Shaping a nanobody against a Uma2 family endonuclease

The surface this nanobody covers is a patch of strands, helices and loops, rich in nonpolar side chains, on a Uma2 family endonuclease from Chloroflexota. Every structure here, and every gain, loss or tie in binding, is computed rather than measured.

The target sequence, possibly one domain of the protein, is: MSEGLENRERDLEKKRKDYAEGGIPEYWIIDPQEQKITVLKLEGVAYAVHGEFAPGVSASSALLNGFSVDVEAVFAAAKQ

The starting nanobody is: QVQLVESGGGLVQPGGSLRLSCAASGIPFHIIAEGWYRQAPGKQRELVARSILGVLTEYADSVKGRFTISRDNDKSTVYLQMNSLKPEDTAVYYCNIIYPDARSNGMGESWGQGTQVTVSS

Computed backbone of the complex, before any changes:
């Protein structure tokens, strides 16, 4: 049953909305099940997707040039 | 501006343990990276532990295997668990965070005021 996934999705939607209302200009979502990191950039009053990053590439910040995170390393650390 | 308050420091014997806490408060924010630094008398401030997104960690060689950085997103708190403490770990410990800052529309950085850790017999 997907009850835990449904609660997680509801929590993420609330946090996304709260962050946009607070004017938080960048928001990083780590998804262990889909093995991806999503970076959102605030454009106006809503988030647009800056990028979705899978193992094998680096996740980049939309705000800080040169800041990136090795996606494979993140998920390898989580499995340890 | 995000405010950071460290706690958990104190006097401990060699071989002992301490857990430092760094409580972040203020308007809602999203921590991208957090770190613990230390400064002993007469020395430069040095990195002790850093974490990106709460999962990708880096440690100074002198503390690897003894110290662990972690965070609790629900409490907006960053921790440093210090085990097998040595006199050489004596220092003021500072936390910092890097976060997207609504005021500057860029990345902000905040530092705590420090907490003293003394390892002595």
């Amino acid at each position: 049953m997907s009850e835990g996934l449904e609660n997680r999705e509801r929590d993420l939607e609330k946090k996304r909305k709260d962050y946009a209302e607070g004017g938080i200009p960048e928001y990083w979502i780590i998804d262990p099940q889909e093995q991806k990191i999503t970076v959102l950039k605030l454009e106006g009053v809503a988030y647009a997707v800056h990028g979705e990053f899978a193992p094998g590439v680096s996740a980049s910040s939309a705000l800080l040039n040169g800041f990136s995170v090795d996606v494979e390393a993140v998920f390898a650390a989580a499995k340890q | 501006q995000v405010q950071l308050v460290e706690s958990g420091g104190g006097l401990v014997q060699p071989g002992g343990s301490l857990r430092l806490s760094c409580a972040a408060s203020g308007i809602p924010f999203h921590i991208i990276a957090e770190g613990w630094y230390r400064q002993a008398p007469g020395k430069q401030r040095e990195l002790v532990a850093r974490s990106i997104l709460g999962v990708l960690t880096e440690y100074a060689d002198s503390v690897k295997g003894r110290f662990t950085i972690s965070r609790d997103n629900d409490k907006s708190t960053v921790y440093l668990q210090m085990n097998s403490l040595k006199p050489e770990d004596t220092a003021v410990y500072y936390c910092n965070i890097i976060y997207p800052d609504a005021r500057s529309n860029g990345m902000g950085e905040s530092w705590g005021q420090g907490t003293q850790v003394t390892v002595s017999s």

Numbering runs sequentially along each chain, not by an antibody scheme. Residues belong to the binder unless marked as the target's, and CDR1, CDR2 and CDR3 are its binding loops. Each mutant is built from, and compared with, the best design so far, called the working design.

Q: In CDR1, H30 lies against target Y19, Y27 and W28 and hydrogen-bonds to that tryptophan's backbone. G106 in CDR3 grazes target P25 and L63. If you try H30→N and G106→E, what do you anticipate for binding?

A: A predicted decline, so neither swap stays. The mutant has no reliable pose, though the smaller asparagine may miss the packing of the histidine ring.

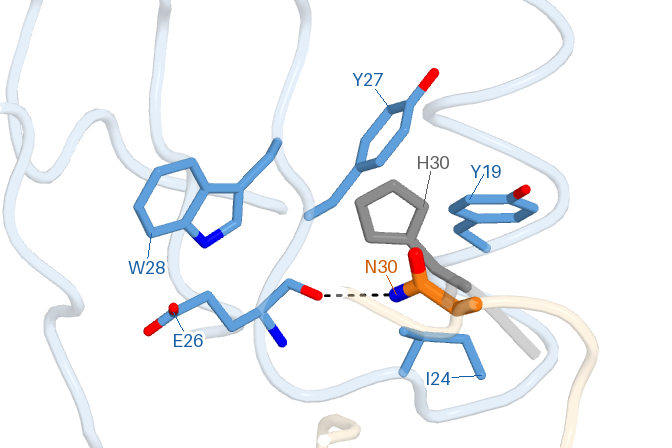
H30→N near target Y19, I24, E26, Y27 and W28, with the old side chain gray, the new one orange and target residues blue. Throughout, dashed lines are the polar contacts of just the one model drawn; a bond that most other predictions lack is treated as absent in the text.

Q: I32 in CDR1 rests on target W28 and F67, while N105 in CDR3 brushes target P25 and L63. What do I32→M and N105→R do to affinity?

A: They raise predicted affinity, giving a new working design. M32 keeps both aromatic partners, and R105 adds light contact with target G23 and L42. Flexible methionine may fit the rings better, but CDR2 contacts also shift, and neither swap is tested alone.

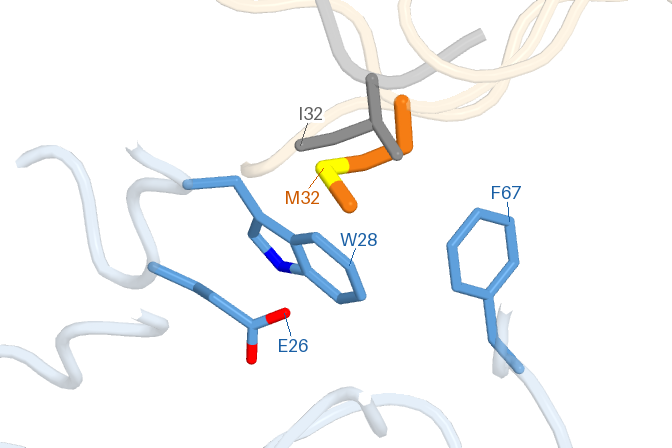
I32→M beside target E26, W28 and F67.

Q: L53 in CDR2 sits on target W28, I30 and V69, and A102 on target G23. A33 skims target F67, and R105 skims target G23, P25, L42 and L63. A33→V, L53→I, A102→V and R105→I: keep or toss?

A: Toss; modelled binding worsens greatly. Four side chains that branch near the backbone may be hard to accommodate, but no dependable structure shows this.

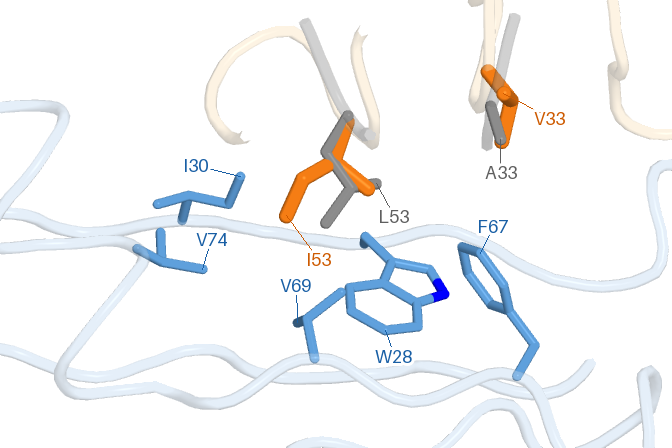
L53→I and A33→V with target W28, I30, F67, V69 and V74.

Q: L53 still meets target W28, I30 and V69, and G106 grazes target P25 and L63. What would you expect from L53→F with G106→S?

A: A steep predicted decline, and both are dropped. The binder's placement is uncertain; the ring might crowd the site, or CDR3 might be disturbed by serine.

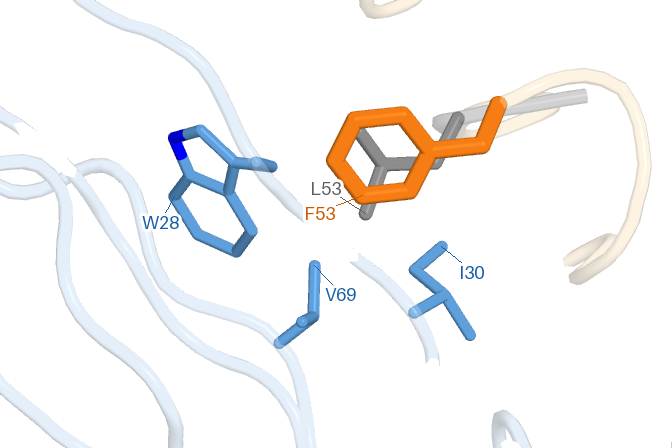
L53→F among target W28, I30 and V69.

Q: H30 contacts target Y19, Y27 and W28, and M32 target W28 and F67. In CDR3, I98 just reaches target L64, and R103 has no steady partner. How do H30→F, M32→F, I98→F and R103→S affect affinity?

A: They lower it sharply in the prediction and are discarded. No trustworthy pose emerges. Three new rings may be too bulky even for an aromatic surface.

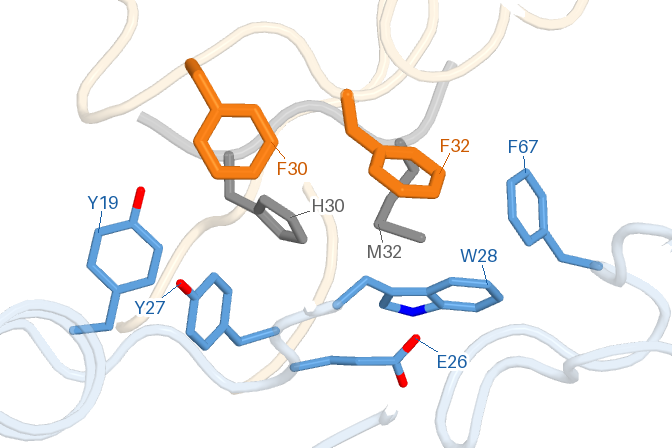
H30→F and M32→F laid onto the earlier design's pose, with target Y19, E26, Y27, W28 and F67.

Q: P100 in CDR3 nestles against target I24, P25 and E26, while R105 brushes target G23, P25, L42 and L63. P100→T and R105→D: keep or toss?

A: Toss; computed binding is much worse, with no clear docking position. Losing proline could loosen the loop, and the charge reversal could also contribute.

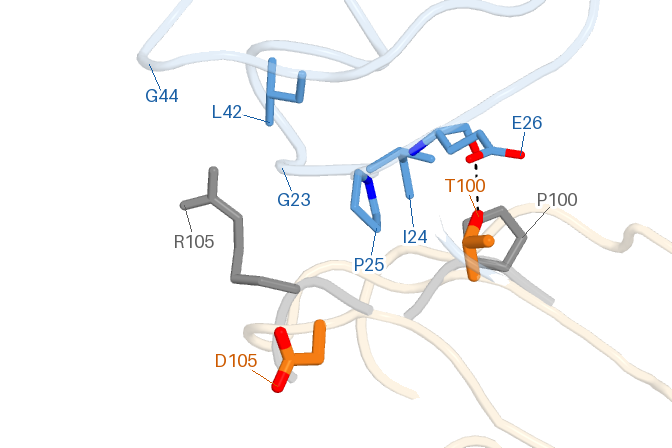
P100→T and R105→D near target G23, I24, P25, E26, L42 and G44.

Q: P100 and A102 cover target G23 through E26, with I98 lightly on target L64 and R105 on nearby loops. If you try I98→Y, P100→K, A102→L and R105→Y, what follows?

A: A large predicted decline, so the working design stands. New contacts cannot be assigned, but so much remodelling plausibly changes the shape of CDR3.

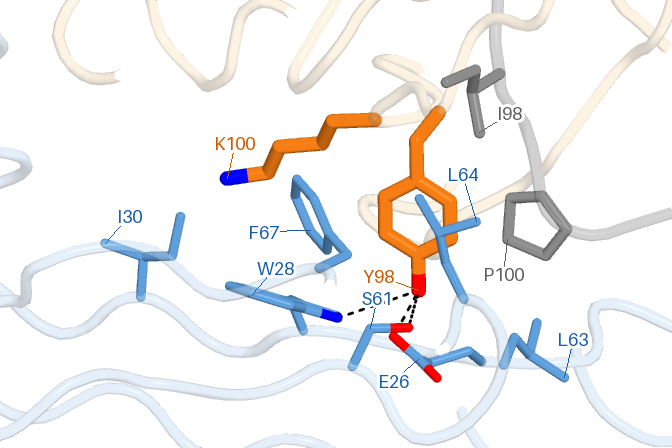
I98→Y and P100→K with target E26, W28, I30, S61, L63, L64 and F67.

Q: F29 in CDR1 leans on target Y19, and V55 in CDR2 on the target helix at V74, A77 and A78. P100 covers target I24 through E26, and D101 grazes target P25. What do F29→Y, V55→Y, P100→T and D101→S do to affinity?

A: They greatly lower expected affinity and are set aside. The pose is unresolved. Each mutant lacking P100 has fared badly, which suggests the proline matters without proving it.

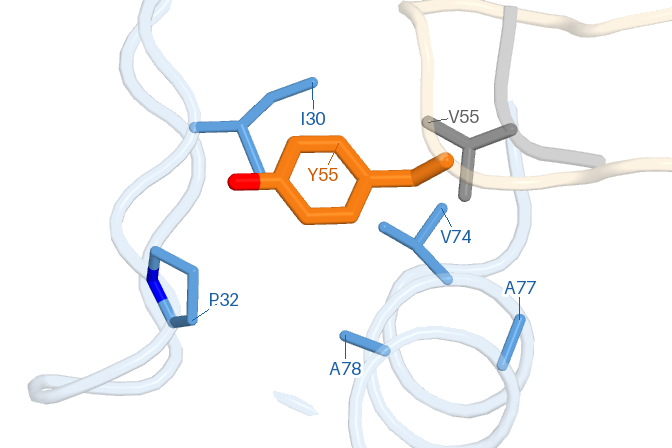
V55→Y beside target I30, P32, V74, A77 and A78.

Q: M32 touches target W28 and F67, and L56 in CDR2 target A73. D101 and G106 skim target P25, the latter also target L63. M32→L, L56→V, D101→Q and G106→D: keep or toss?

A: Either; predicted binding is about the same, and the working design stays. L32 holds both rings, and V56 adds target V69 and V74, while L53 and V55 lose some packing. Gains and losses may cancel.

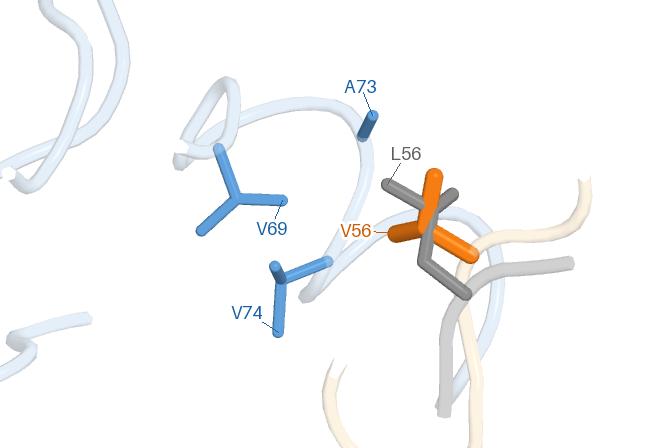
L56→V against target V69, A73 and V74.

Q: F29 rests on target Y19, and G106 brushes target P25 and L63. What would you anticipate from F29→L and G106→R?

A: A predicted improvement, and both join the working design. L29 still meets target Y19 and adds a backbone hydrogen bond to it, while R106 remains peripheral. The smaller leucine may let CDR1 settle closer, though arginine could share the credit.

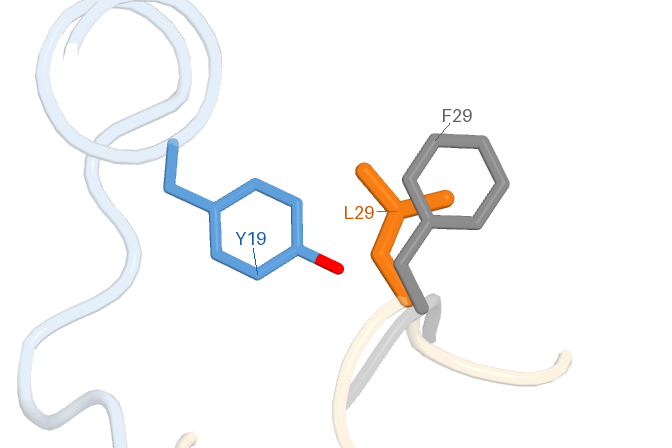
F29→L beside target Y19.

Q: L29 now bonds to target Y19, M32 meets target W28 and F67, R105 presses on target G23, and R106 grazes target P25 and L63. What do L29→F, M32→I, R105→G and R106→G do to affinity?

A: They lower modelled affinity and are not kept. F29 loses the hydrogen bond, G105 makes only faint contact, and L53 and L56 stop packing against target V69. Thinner contact across all three loops is the likely cause.

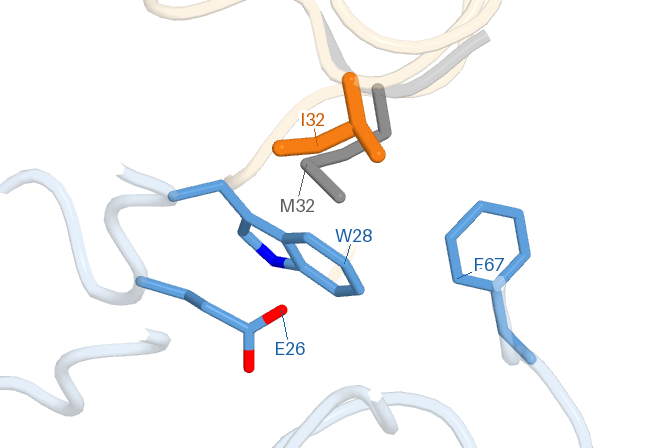
M32→I with target E26, W28 and F67.

Q: Again M32 lies on target W28 and F67, and R105 on target G23. M32→I and R105→N: keep or toss?

A: Toss; predicted binding is far worse. I32 retains both rings, but N105 only brushes target P25 and L63, and target V69 trades L53 and L56 for I52. This supports the M32 and R105 pair, although the contacts do not explain why the drop exceeds the previous one.

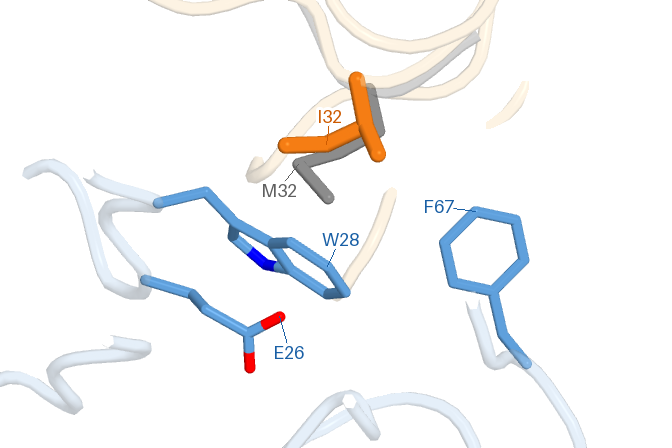
M32→I in this mutant, near target E26, W28 and F67.

Q: L29 bonds to target Y19, I52 skims target F67 and V69, V55 meets target V74, and R105 target G23. If you try L29→W, I52→M, V55→I and R105→N, what do you expect?

A: A large computed decline, so none carries forward. Without a credible pose, tryptophan's bulk and the loss of arginine are only suspects.

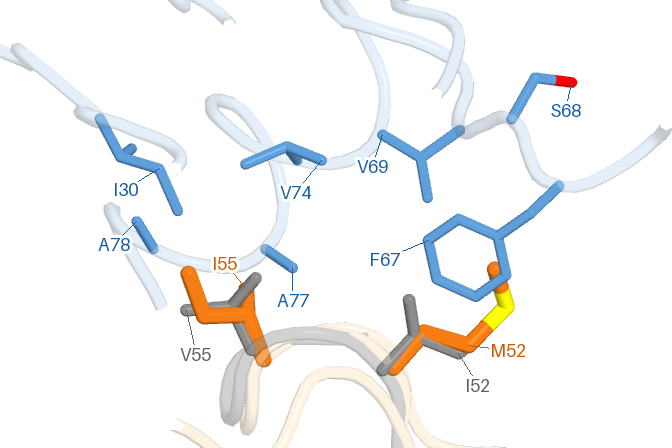
V55→I and I52→M with target I30, F67, S68, V69, V74, A77 and A78.

Q: L53 contacts target W28, I30 and V69, while G108 in CDR3 has no lasting contact. What do L53→I and G108→S do to affinity?

A: They raise it in the prediction, making this the working design. I53 meets target W28, I30, F67 and V74, and I52 regains target F67. Since S108 stays off the target, isoleucine's shape is the likelier reason. Its earlier appearance in a losing mutant shows how a group result can mislead about one swap.

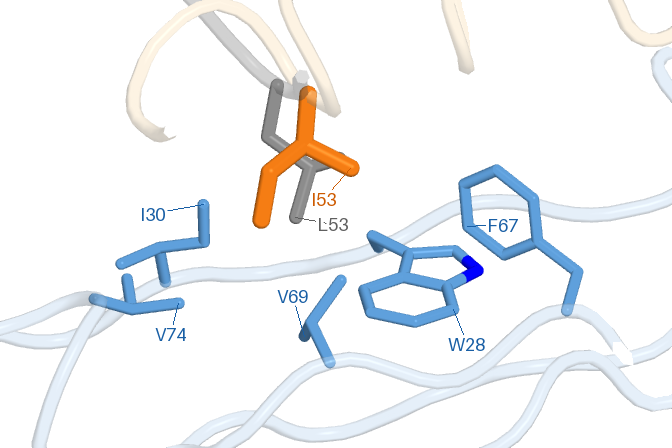
L53→I among target W28, I30, F67, V69 and V74.

Q: H30 touches target Y19, Y27 and W28, bonding to the last one's backbone, and V55 meets target V74 and A77. P28 and I31 lack steady partners. P28→I, H30→D, I31→L and V55→Y: keep or toss?

A: Keep all four; predicted binding improves. D30 gives up the backbone bond but packs against and hydrogen-bonds to target Y19. Y55 spans target I30, V74 and A78, while I28 and L31 make no steady contact. A carboxylate suits a tyrosine hydroxyl, and a ring can bridge strand and helix, so either may help.

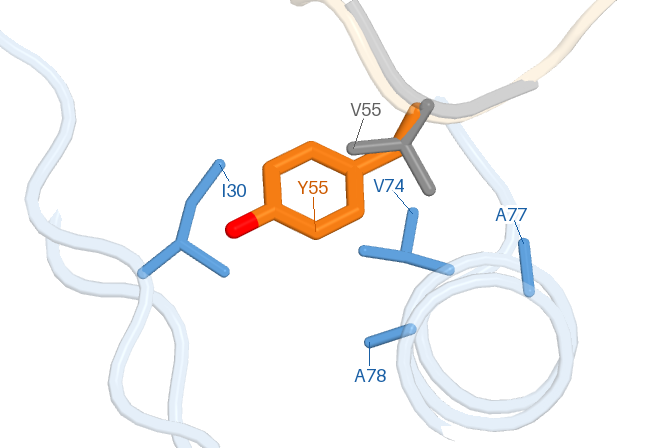
V55→Y with target I30, V74, A77 and A78.

Q: L29 now only grazes target Y19, while D30 hydrogen-bonds to it. What would you anticipate from L29→I and D30→S?

A: A predicted decline, and the working design holds. I29 packs against target Y19 and I24, while S30 meets target Y27 and bonds to the backbone of target W28. These gains apparently fail to replace aspartate's bond to the tyrosine.

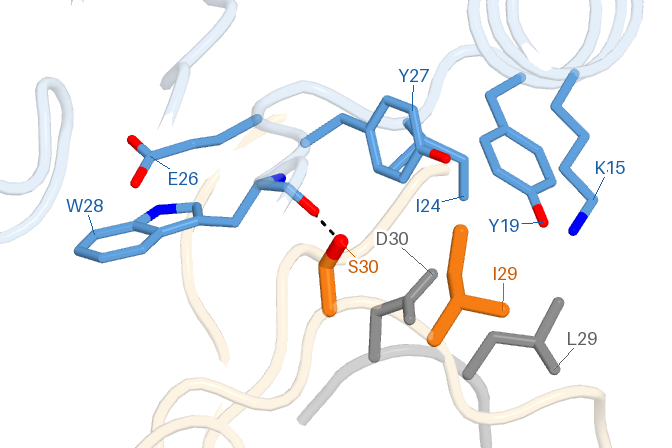
D30→S and L29→I near target K15, Y19, I24, E26, Y27 and W28.

Q: Only light contacts link L29 to target Y19, I98 to target L64, and D101 and R106 to target P25. What do L29→I, I98→P, D101→H and R106→E do to affinity?

A: They lower computed affinity severely and are rejected. The complex cannot be placed reliably. Proline may distort the base of CDR3, since even a residue with little contact can support a loop.

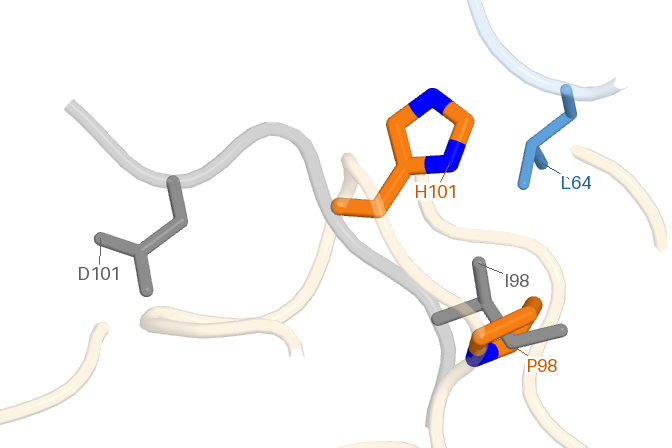
D101→H and I98→P laid onto the earlier design's pose, with target L64.

Q: I53 contacts target W28, I30, F67 and V69, and Y55 target I30, V74 and A78. I98 brushes target L64, and A102 meets target G23. I53→L, Y55→I, I98→L and A102→P: keep or toss?

A: Toss; modelled binding worsens. L98 settles on target L64 and F67 and P102 adds target I24, but L53 loses target F67 and I55 loses target I30. The CDR2 losses seem to outweigh the CDR3 gains.

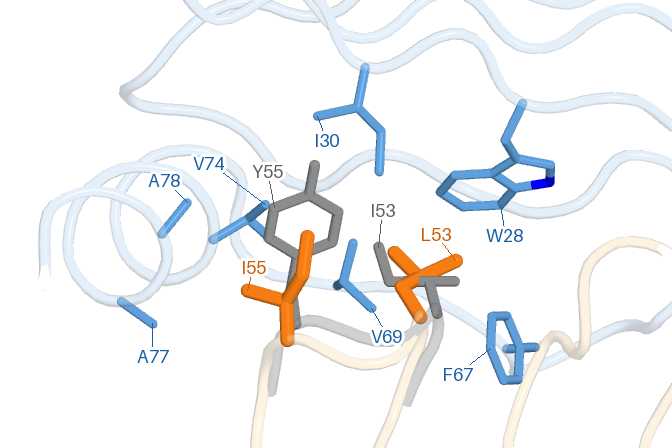
I53→L and Y55→I with target W28, I30, F67, V69, V74, A77 and A78.

Q: D30 bonds to target Y19, while R105 lies along target L42 and bonds to the backbone of target G44. If you try D30→W and R105→Y, what happens to binding?

A: A steep predicted decline, so neither stays. No convincing pose results, but bulky rings probably cannot reproduce those two hydrogen bonds.

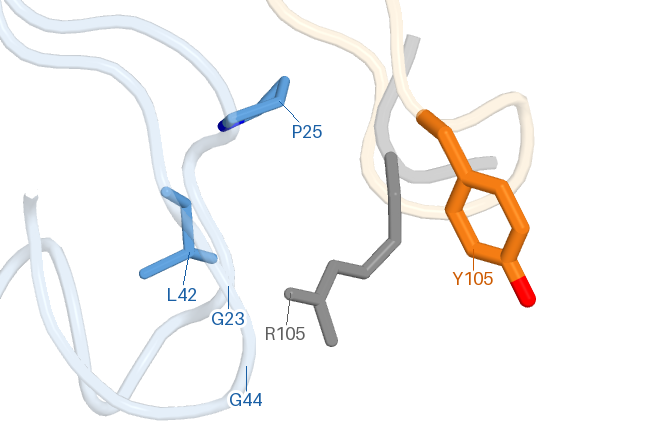
R105→Y laid onto the earlier design's pose, with target G23, P25, L42 and G44.

The best design overall carries P28→I, F29→L, H30→D, I31→L, I32→M, L53→I, V55→Y, N105→R, G106→R and G108→S. It is predicted to bind far better than the start, with a confidently modelled interface.

Its sequence is: QVQLVESGGGLVQPGGSLRLSCAASGIILDLMAEGWYRQAPGKQRELVARSIIGYLTEYADSVKGRFTISRDNDKSTVYLQMNSLKPEDTAVYYCNIIYPDARSRRMSESWGQGTQVTVSS

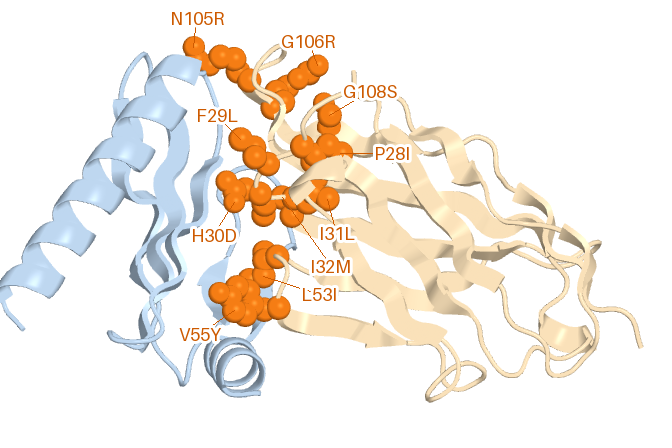
The whole final complex, with the target pale blue, the binder pale orange and side chains that differ from the start as orange spheres.

The predictions favor a closely fitted nonpolar center: flexible M32 on target W28 and F67, I52 on target F67, and branched I53 across target W28, I30, F67 and V69. Aromatic Y55 and aliphatic L56 extend this onto the target helix around V74. In CDR3, compact P100 and A102 cover target G23 through P25, and M107, never varied, meets target E26, L63 and L64.

Around that center, the predictions favor hydrogen-bonding side chains: aspartate at 30 for target Y19, and a long arginine at 105 for the backbone of target G44. They argue against aromatic rings at 30, 32, 53 and 98, and against replacing P100 or R105. Because the swaps always come in groups, each of these preferences remains an inference.